The target was the RNA polymerase I specific initiation factor from Agaricomycetidae.

Target sequence: MMLRNQDDREHILQELIIQLIQSERHREALDELELYLPTFPYQNNPILHIYAGLISLYLAQPSAPNDAFNAALLRDAQFHFEHAQSVDPDNVVAQGFLNRIPALFNTQQTRQANEPDSEEEDINSMVLDDNPKRKRVRT

Starting minibinder sequence: MRRRLKRELRRWFRRFARREERRLRRRGASRRSRRRVRSLLRLIEIFLEKWSSPMIEDFIDFFRELARQ

Here is the predicted structure of the unmutated complex.
Amino acid sequence: MMLRNQDDREHILQELIIQLIQSERHREALDELELYLPTFPYQNNPILHIYAGLISLYLAQPSAPNDAFNAALLRDAQFHFEHAQSVDPDNVVAQGFLNRIPALFNTQQTRQANEPDSEEEDINSMVLDDNPKRKRVRT
Amino acid sequence: MRRRLKRELRRWFRRFARREERRLRRRGASRRSRRRVRSLLRLIEIFLEKWSSPMIEDFIDFFRELARQ
Repeated sequence: MMLRNQDDREHILQELIIQLIQSERHREALDELELYLPTFPYQNNPILHIYAGLISLYLAQPSAPNDAFNAALLRDAQFHFEHAQSVDPDNVVAQGFLNRIPALFNTQQTRQANEPDSEEEDINSMVLDDNPKRKRVRT
Repeated sequence: MRRRLKRELRRWFRRFARREERRLRRRGASRRSRRRVRSLLRLIEIFLEKWSSPMIEDFIDFFRELARQ
């Protein structure tokens, strides 16, 4: 008895989505979420809205390092996180992603090459001190 | 390479996840609410392994900040 019918349906959808994502079927997972999310009782579950936002954000990633994020999918992610926040205003995950998505529209996140700014400053291994001085020339 | 960044991101995410689970227990959240949060944290962790480098760089500070709060 641990589940009532509504809880079961929400839980089953959550598990289906996780299984689809683990099988690399991301578009199918998003399509299933978008099919059910407008309907009761799924629309009142903030976690399912966050799932859709995360999958939209994953799909928005550029295929090549210098390409921009897909703007329509970024807006879809914003829409889903905003809905999660409207259902659960205290949800720090939805708020945190909403705060970061605008920067992704800037598209030039890959200008730093493939490495972050601390590129290699490395630490190499574990060193506590500073540094590595070993800068090597790469081809 | 990018593996270092993924490990850092995963570390900050796990600290955030542990804080969220504790917060729910302290507020007396229901078992249904705790299960929902745990499912969310599982999905995020799965996506941390799949995200590309540009997204990882953008989100390291995000999870670091969440974990500090």

All structures and changes in binding described here were predicted by computation, and none was confirmed by measurement.

The Arg36Ile variant was predicted to bind worse than the starting design. Arg36, on the binder's second helix, had formed a salt bridge with target Glu10 while lying against target Asn45 and Ile47. Isoleucine kept only the Ile47 contact, so losing the charge pair was the likely cost. The starting design remained the incumbent, the best design so far and the basis for the next mutation.

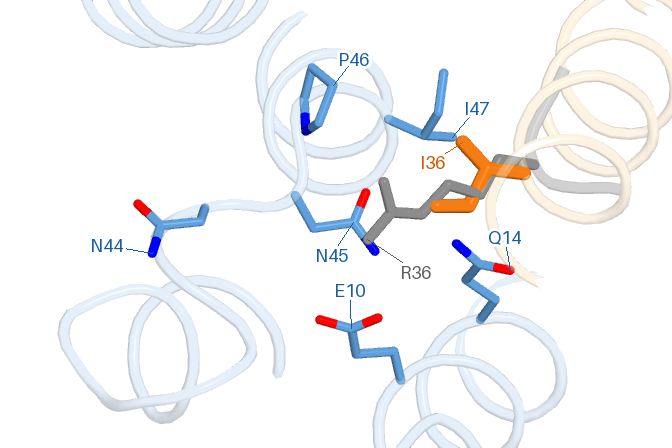
Arg36Ile is shown near target Glu10, Asn45 and Ile47, with the old side chain in gray, the new one in orange and target residues in blue. Each close-up shows one of several predicted models, with close polar atoms joined by dashes; only those that persist from model to model count as bonds in the text.

Asp58Met, compared with the incumbent, was predicted to enhance affinity greatly. On the binder's third helix, Asp58 had made a backbone hydrogen bond with target Arg100, whereas methionine packed against that residue. Arginine has a hydrocarbon stem beneath its charged tip, which may have suited a flexible, nonpolar neighbor. This design became the incumbent.

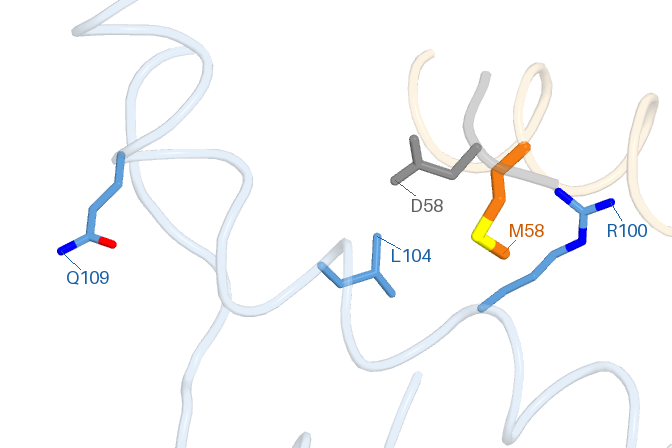
Asp58Met is shown with target Arg100, Leu104 and Gln109.

For Met55Gln, predicted affinity went sharply down. Met55, also on the third helix, had nestled among target Leu57, Gln61, Phe69 and Leu104. Glutamine touched only Gln61, and binder Ser52 lost its hydrogen bonds to that same residue. Although similar to methionine in length, glutamine was probably too polar for this largely hydrophobic patch. Met55 stayed.

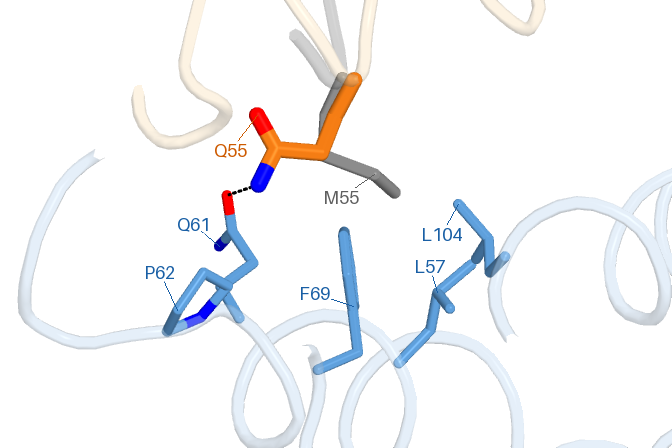
Met55Gln is shown with target Leu57, Gln61, Phe69 and Leu104.

Modelling placed Glu8Arg far below the incumbent. Neither side chain at this first-helix position made steady contact with the target, and although binder Phe47 lost touch with target His26, the contacts did not explain so large a drop. Adding positive charge to an already arginine-rich helix may have been unfavorable. The mutation was discarded.

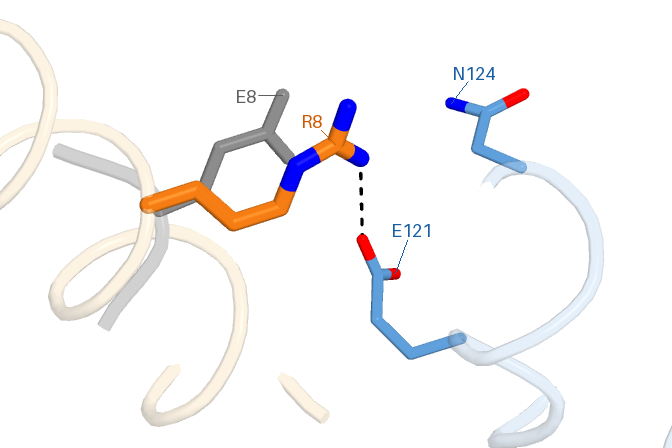
Glu8Arg is shown with target Glu121 and Asn124, with the old binder laid onto the new pose.

The Leu5Ile variant was expected to bind much worse than the incumbent. Position 5, on the first helix, had no stable target contact before or after. Elsewhere, binder Asp61 gained a salt bridge with target Arg100, while binder Lys50 lost a hydrogen bond to target His26. These mixed changes offered no clear cause, though isoleucine branches close to the backbone and may have suited the helix less well. Leu5 was retained.

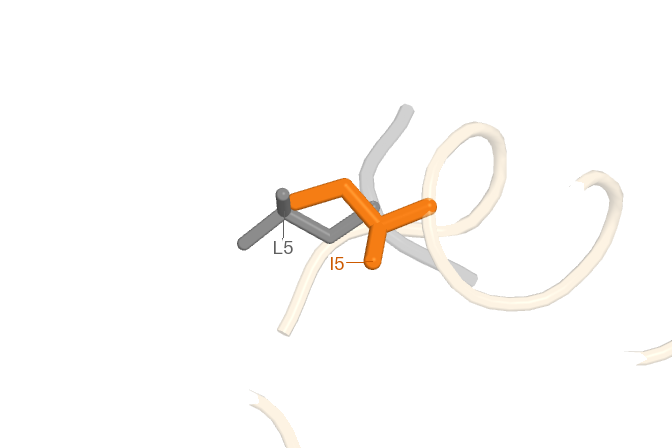
Leu5Ile is shown with the old binder laid onto the new pose and no target residue close enough to draw.

Glu65Pro was predicted to reduce affinity greatly relative to the incumbent. Glu65 had only grazed target Arg100, and proline made no steady contact. Proline cannot donate the backbone hydrogen bond that a helix needs, so it plausibly distorted the third helix. Binder Phe47 and Lys50 also lost contacts with target His26. The design was set aside.

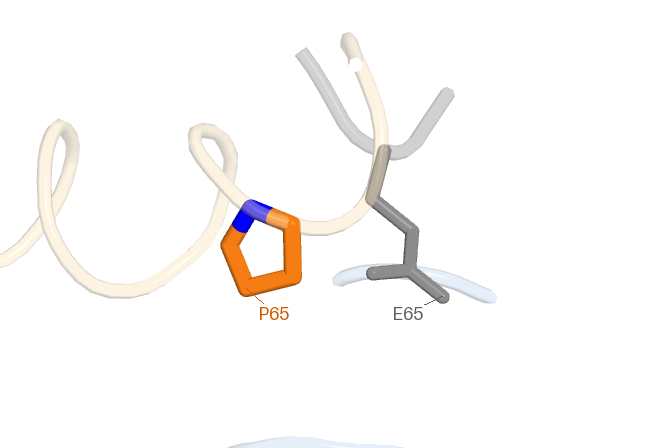
Glu65Pro is shown with the old binder laid onto the new pose and no target residue near enough to appear.

With Leu43Phe, predicted affinity went up. Leu43, on the second helix, had rested against target Ile18, Tyr51 and Leu54. Phenylalanine kept these partners and also reached target Ile21 and Ile55, suggesting that the ring filled this hydrophobic pocket more completely. The binder shifted, and its Ile44 met target Val93 while its Arg35 hydrogen-bonded to target His11. The new incumbent carried Asp58Met+Leu43Phe.

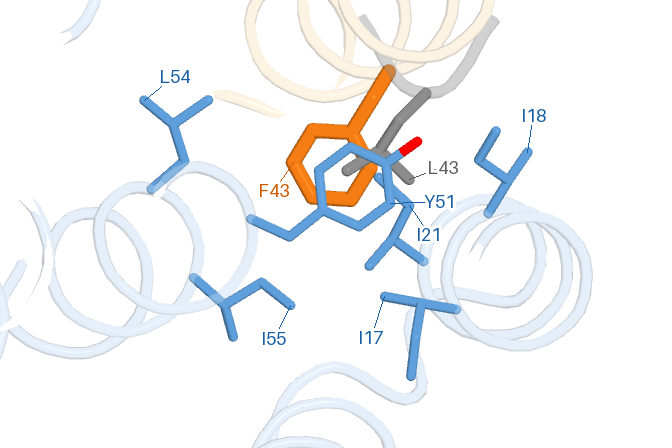
Leu43Phe is shown with target Ile18, Ile21, Tyr51, Leu54 and Ile55.

The prediction put Ile44Val far below the incumbent. Ile44, on the second helix, had packed against target Val93, whereas valine, one carbon smaller, only brushed target Val93 and Leu54. Binder Arg35 also lost its hold on target His11. The shorter side chain apparently could not span the gap to the target, and Ile44 stayed.

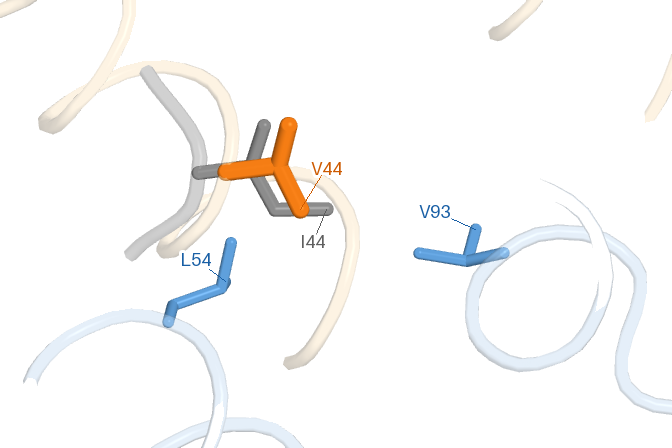
Ile44Val is shown with target Leu54 and Val93.

The Leu40Met variant was predicted to bind worse than the incumbent. From the second helix, Leu40 had contacted target Ile47, Ile50, Tyr51 and Val93. Methionine kept all but Tyr51, which gained a hydrogen bond from binder Ser39. Both side chains are hydrophobic, so leucine's branched, less flexible shape was probably the better fit. The mutation was not kept.

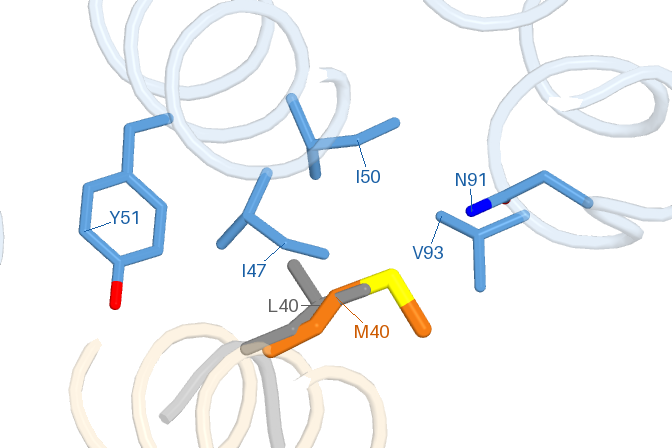
Leu40Met is shown with target Ile47, Ile50, Tyr51 and Val93.

Arg42Trp, set against the incumbent, was expected to weaken binding greatly. Arg42, on the second helix, had combined a salt bridge to target Glu15 with packing against target Ile18. Tryptophan preserved the packing but had no charge to offer the glutamate, a likely reason for the drop. Binder Arg35 also parted from target His11. The incumbent stood.

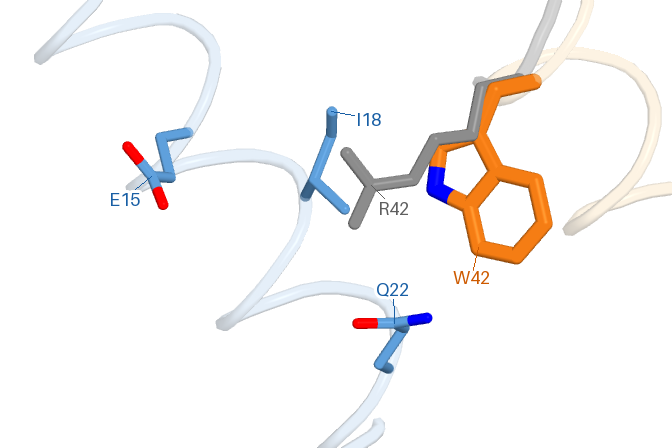
Arg42Trp is shown with target Glu15, Ile18 and Gln22.

For Phe43Asp, computed affinity fell steeply. Aspartate still touched target Ile18 and Tyr51, even hydrogen-bonding to the tyrosine, but it gave up target Ile21, Leu54 and Ile55, and the binder shifted. The hydrogen bond probably could not repay the lost packing and the cost of placing a charge in a nonpolar pocket. Phe43 was retained.

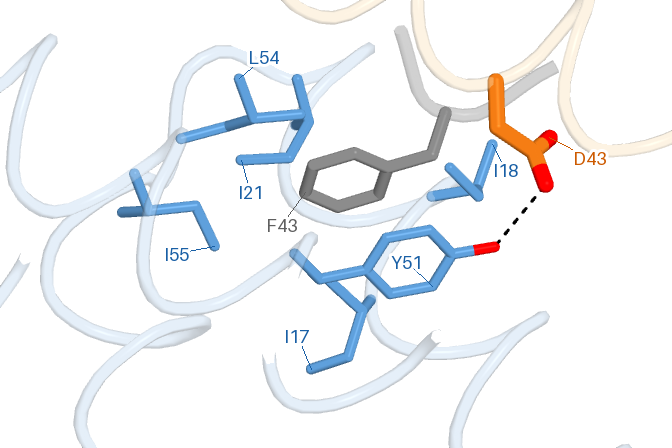
Phe43Asp is shown with target Ile18, Ile21, Tyr51, Leu54 and Ile55.

Modelling ranked Glu57Lys below the incumbent. This third-helix position had no lasting target contact with either charge. Elsewhere, binder Phe43 lost target Ile18 and binder Arg35 lost its hydrogen bond to target His11, while binder Phe47 gained target Ile21 and Ile55. These indirect changes left the result without a clear explanation, and Glu57 stayed.

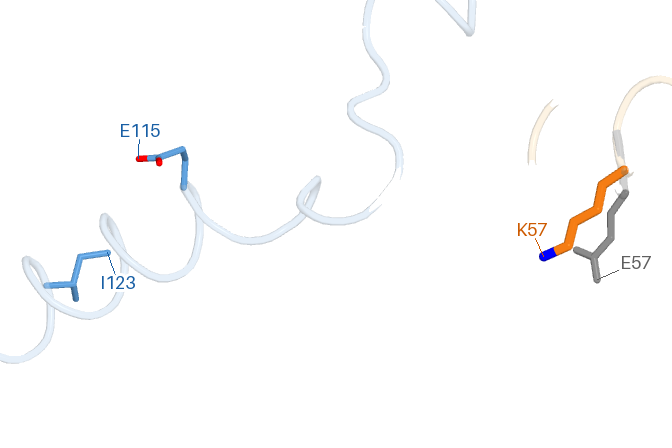
Glu57Lys is shown with target Glu115 and Ile123.

The Phe43Trp variant was predicted to bind far worse than the incumbent. Tryptophan kept most of phenylalanine's partners, exchanging target Leu54 for Ile17. However, the binder shifted, breaking the salt bridge from its Arg42 to target Glu15 and the contacts of its Arg35 with target His11. The larger ring seemed to fit only at the expense of neighboring interactions, and it was rejected.

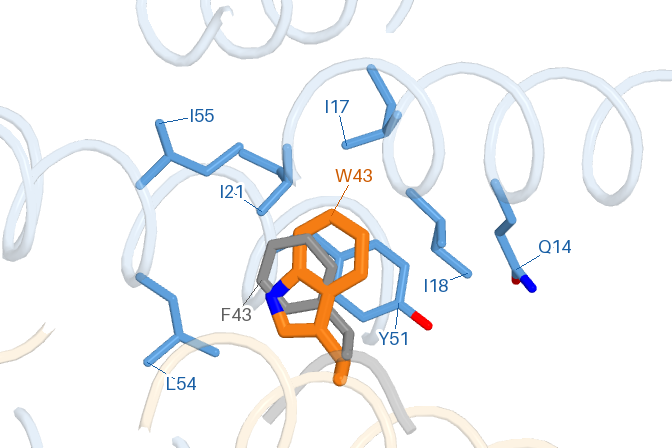
Phe43Trp is shown with target Ile17, Ile18, Ile21, Tyr51, Leu54 and Ile55.

Leu5Ile, now made on the Asp58Met+Leu43Phe incumbent, was predicted to reduce affinity greatly. As before, neither residue steadily touched the target. Distant contacts rearranged, with binder Trp51 losing target Phe69, for example, but did not account for the result. A large drop in both backgrounds suggested that leucine mattered to the binder's own fold, and it was kept.

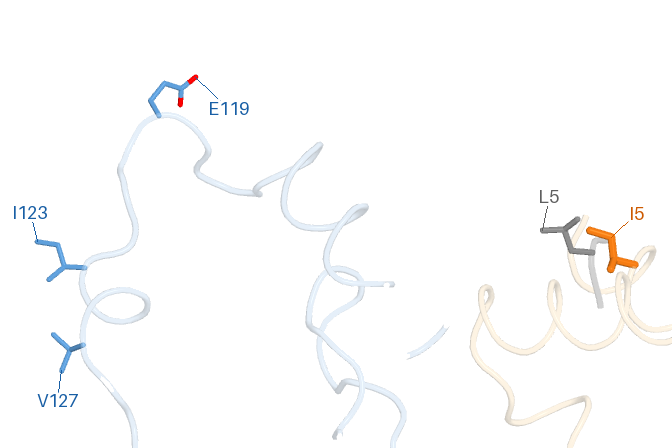
Leu5Ile is shown with target Glu119, Ile123 and Val127.

With Trp51Phe, predicted affinity rose. Trp51, in the loop between the second and third helices, had lain against target Leu57, Tyr58, Gln61 and Phe69, and phenylalanine kept all but Phe69. Binder Phe47 gained target Ile21 and His26, and binder Arg35 traded its hydrogen bond to target His11 for a salt bridge with target Asp8. The smaller ring may have let the second helix settle more favorably. The incumbent became Asp58Met+Leu43Phe+Trp51Phe.

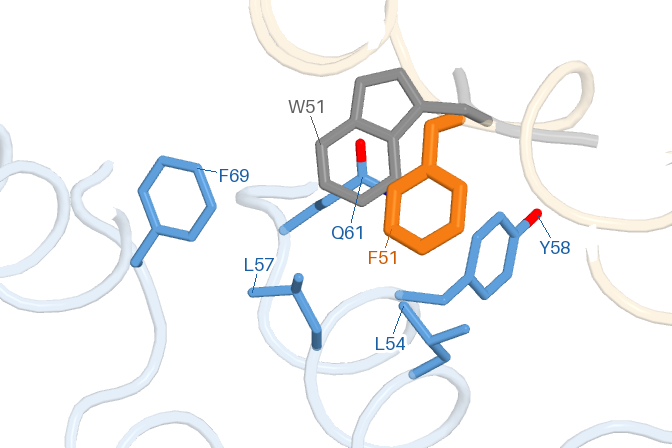
Trp51Phe is shown with target Leu57, Tyr58, Gln61 and Phe69.

Modelling of Met55Gln in this background placed it far below the incumbent. Glutamine again held only target Gln61, giving up methionine's contacts with target Leu57, Phe69 and Leu104. The repeated loss strengthened the inference that this patch needed a nonpolar partner, and Met55 remained.

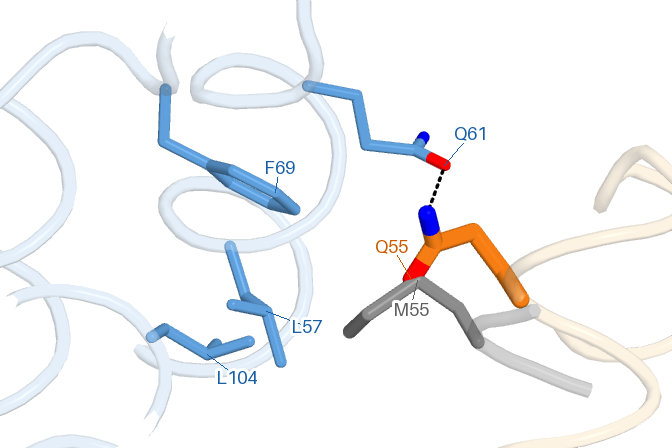
Met55Gln is shown beside target Leu57, Gln61, Phe69 and Leu104.

The Phe43Leu variant, which restored the starting residue, was expected to bind much worse than the incumbent. Leucine reached only target Tyr51 and Leu54, losing target Ile18, Ile21 and Ile55, and binder Arg35 lost its salt bridge with target Asp8. Leucine appeared too small to fill the pocket, so the reversion was dropped.

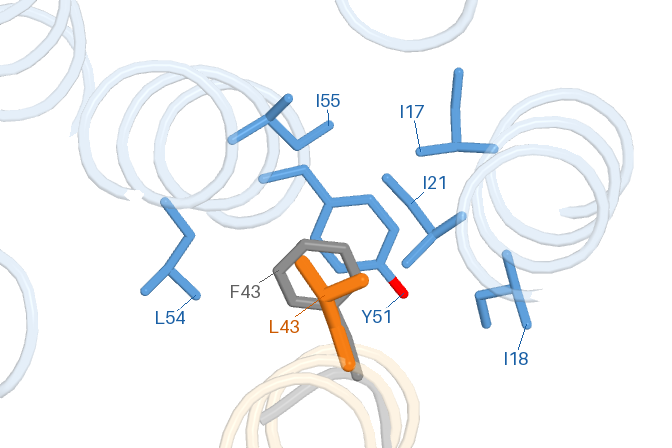
Phe43Leu is shown with target Ile18, Ile21, Tyr51, Leu54 and Ile55.

Phe43Met, compared with the incumbent, was predicted to lower affinity greatly. Methionine contacted target Ile17, Ile18 and Tyr51 but missed target Ile21, Leu54 and Ile55, and the salt bridge from binder Arg35 to target Asp8 disappeared. A slender hydrophobic chain apparently could not cover the same surface as a flat ring. Phe43 stayed.

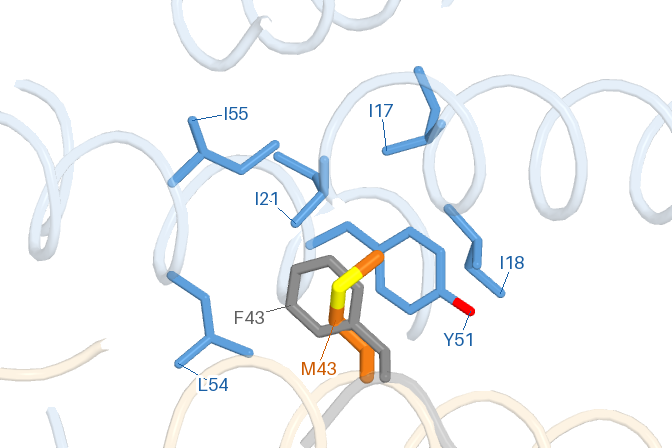
Phe43Met is shown with target Ile17, Ile18, Ile21, Tyr51, Leu54 and Ile55.

The best design overall was Leu43Phe+Trp51Phe+Asp58Met. It was predicted to bind far better than the starting design, and its interface was modelled with confidence.

Final sequence: MRRRLKRELRRWFRRFARREERRLRRRGASRRSRRRVRSLLRFIEIFLEKFSSPMIEMFIDFFRELARQ

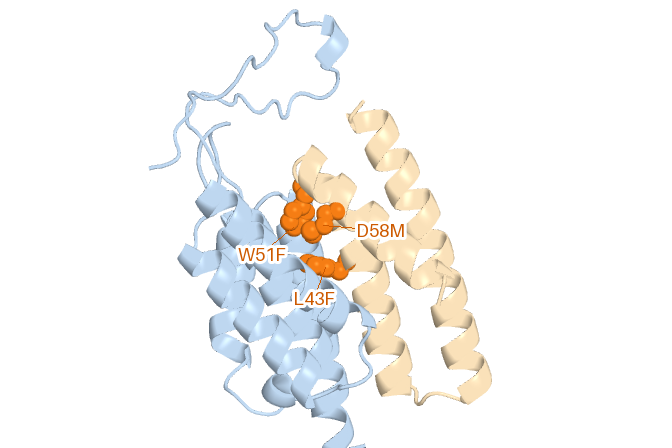
The whole final complex is shown with the target in pale blue, the binder in pale orange and the side chains changed by Leu43Phe+Trp51Phe+Asp58Met as orange spheres.

The predictions favored a closely fitted hydrophobic center on the binder's second helix. At position 43, facing target Ile18, Ile21, Tyr51, Leu54 and Ile55, phenylalanine outperformed leucine, methionine, tryptophan and aspartate. Nearby on the binder, leucine was preferred to methionine at 40, and isoleucine to valine at 44. Beyond that helix, the favored residues were phenylalanine at 51 against target Leu57 and Tyr58, methionine at 55 against target Leu57, Phe69 and Leu104, and methionine at 58 against target Arg100. Binder Phe16, Phe47, Phe59 and Phe62 supplied further packing, although no mutation tested them.

Around this center, the predictions favored arginine at binder positions 36 and 42, paired with target Glu10 and Glu15. They argued against trading those salt bridges for hydrophobic side chains, putting polar groups on the nonpolar patches, and underfilling or overfilling the pocket around binder position 43. They also disfavored isoleucine at binder position 5, proline at 65, and positive charges in place of binder Glu8 or Glu57, even though those positions had little or no direct contact with the target.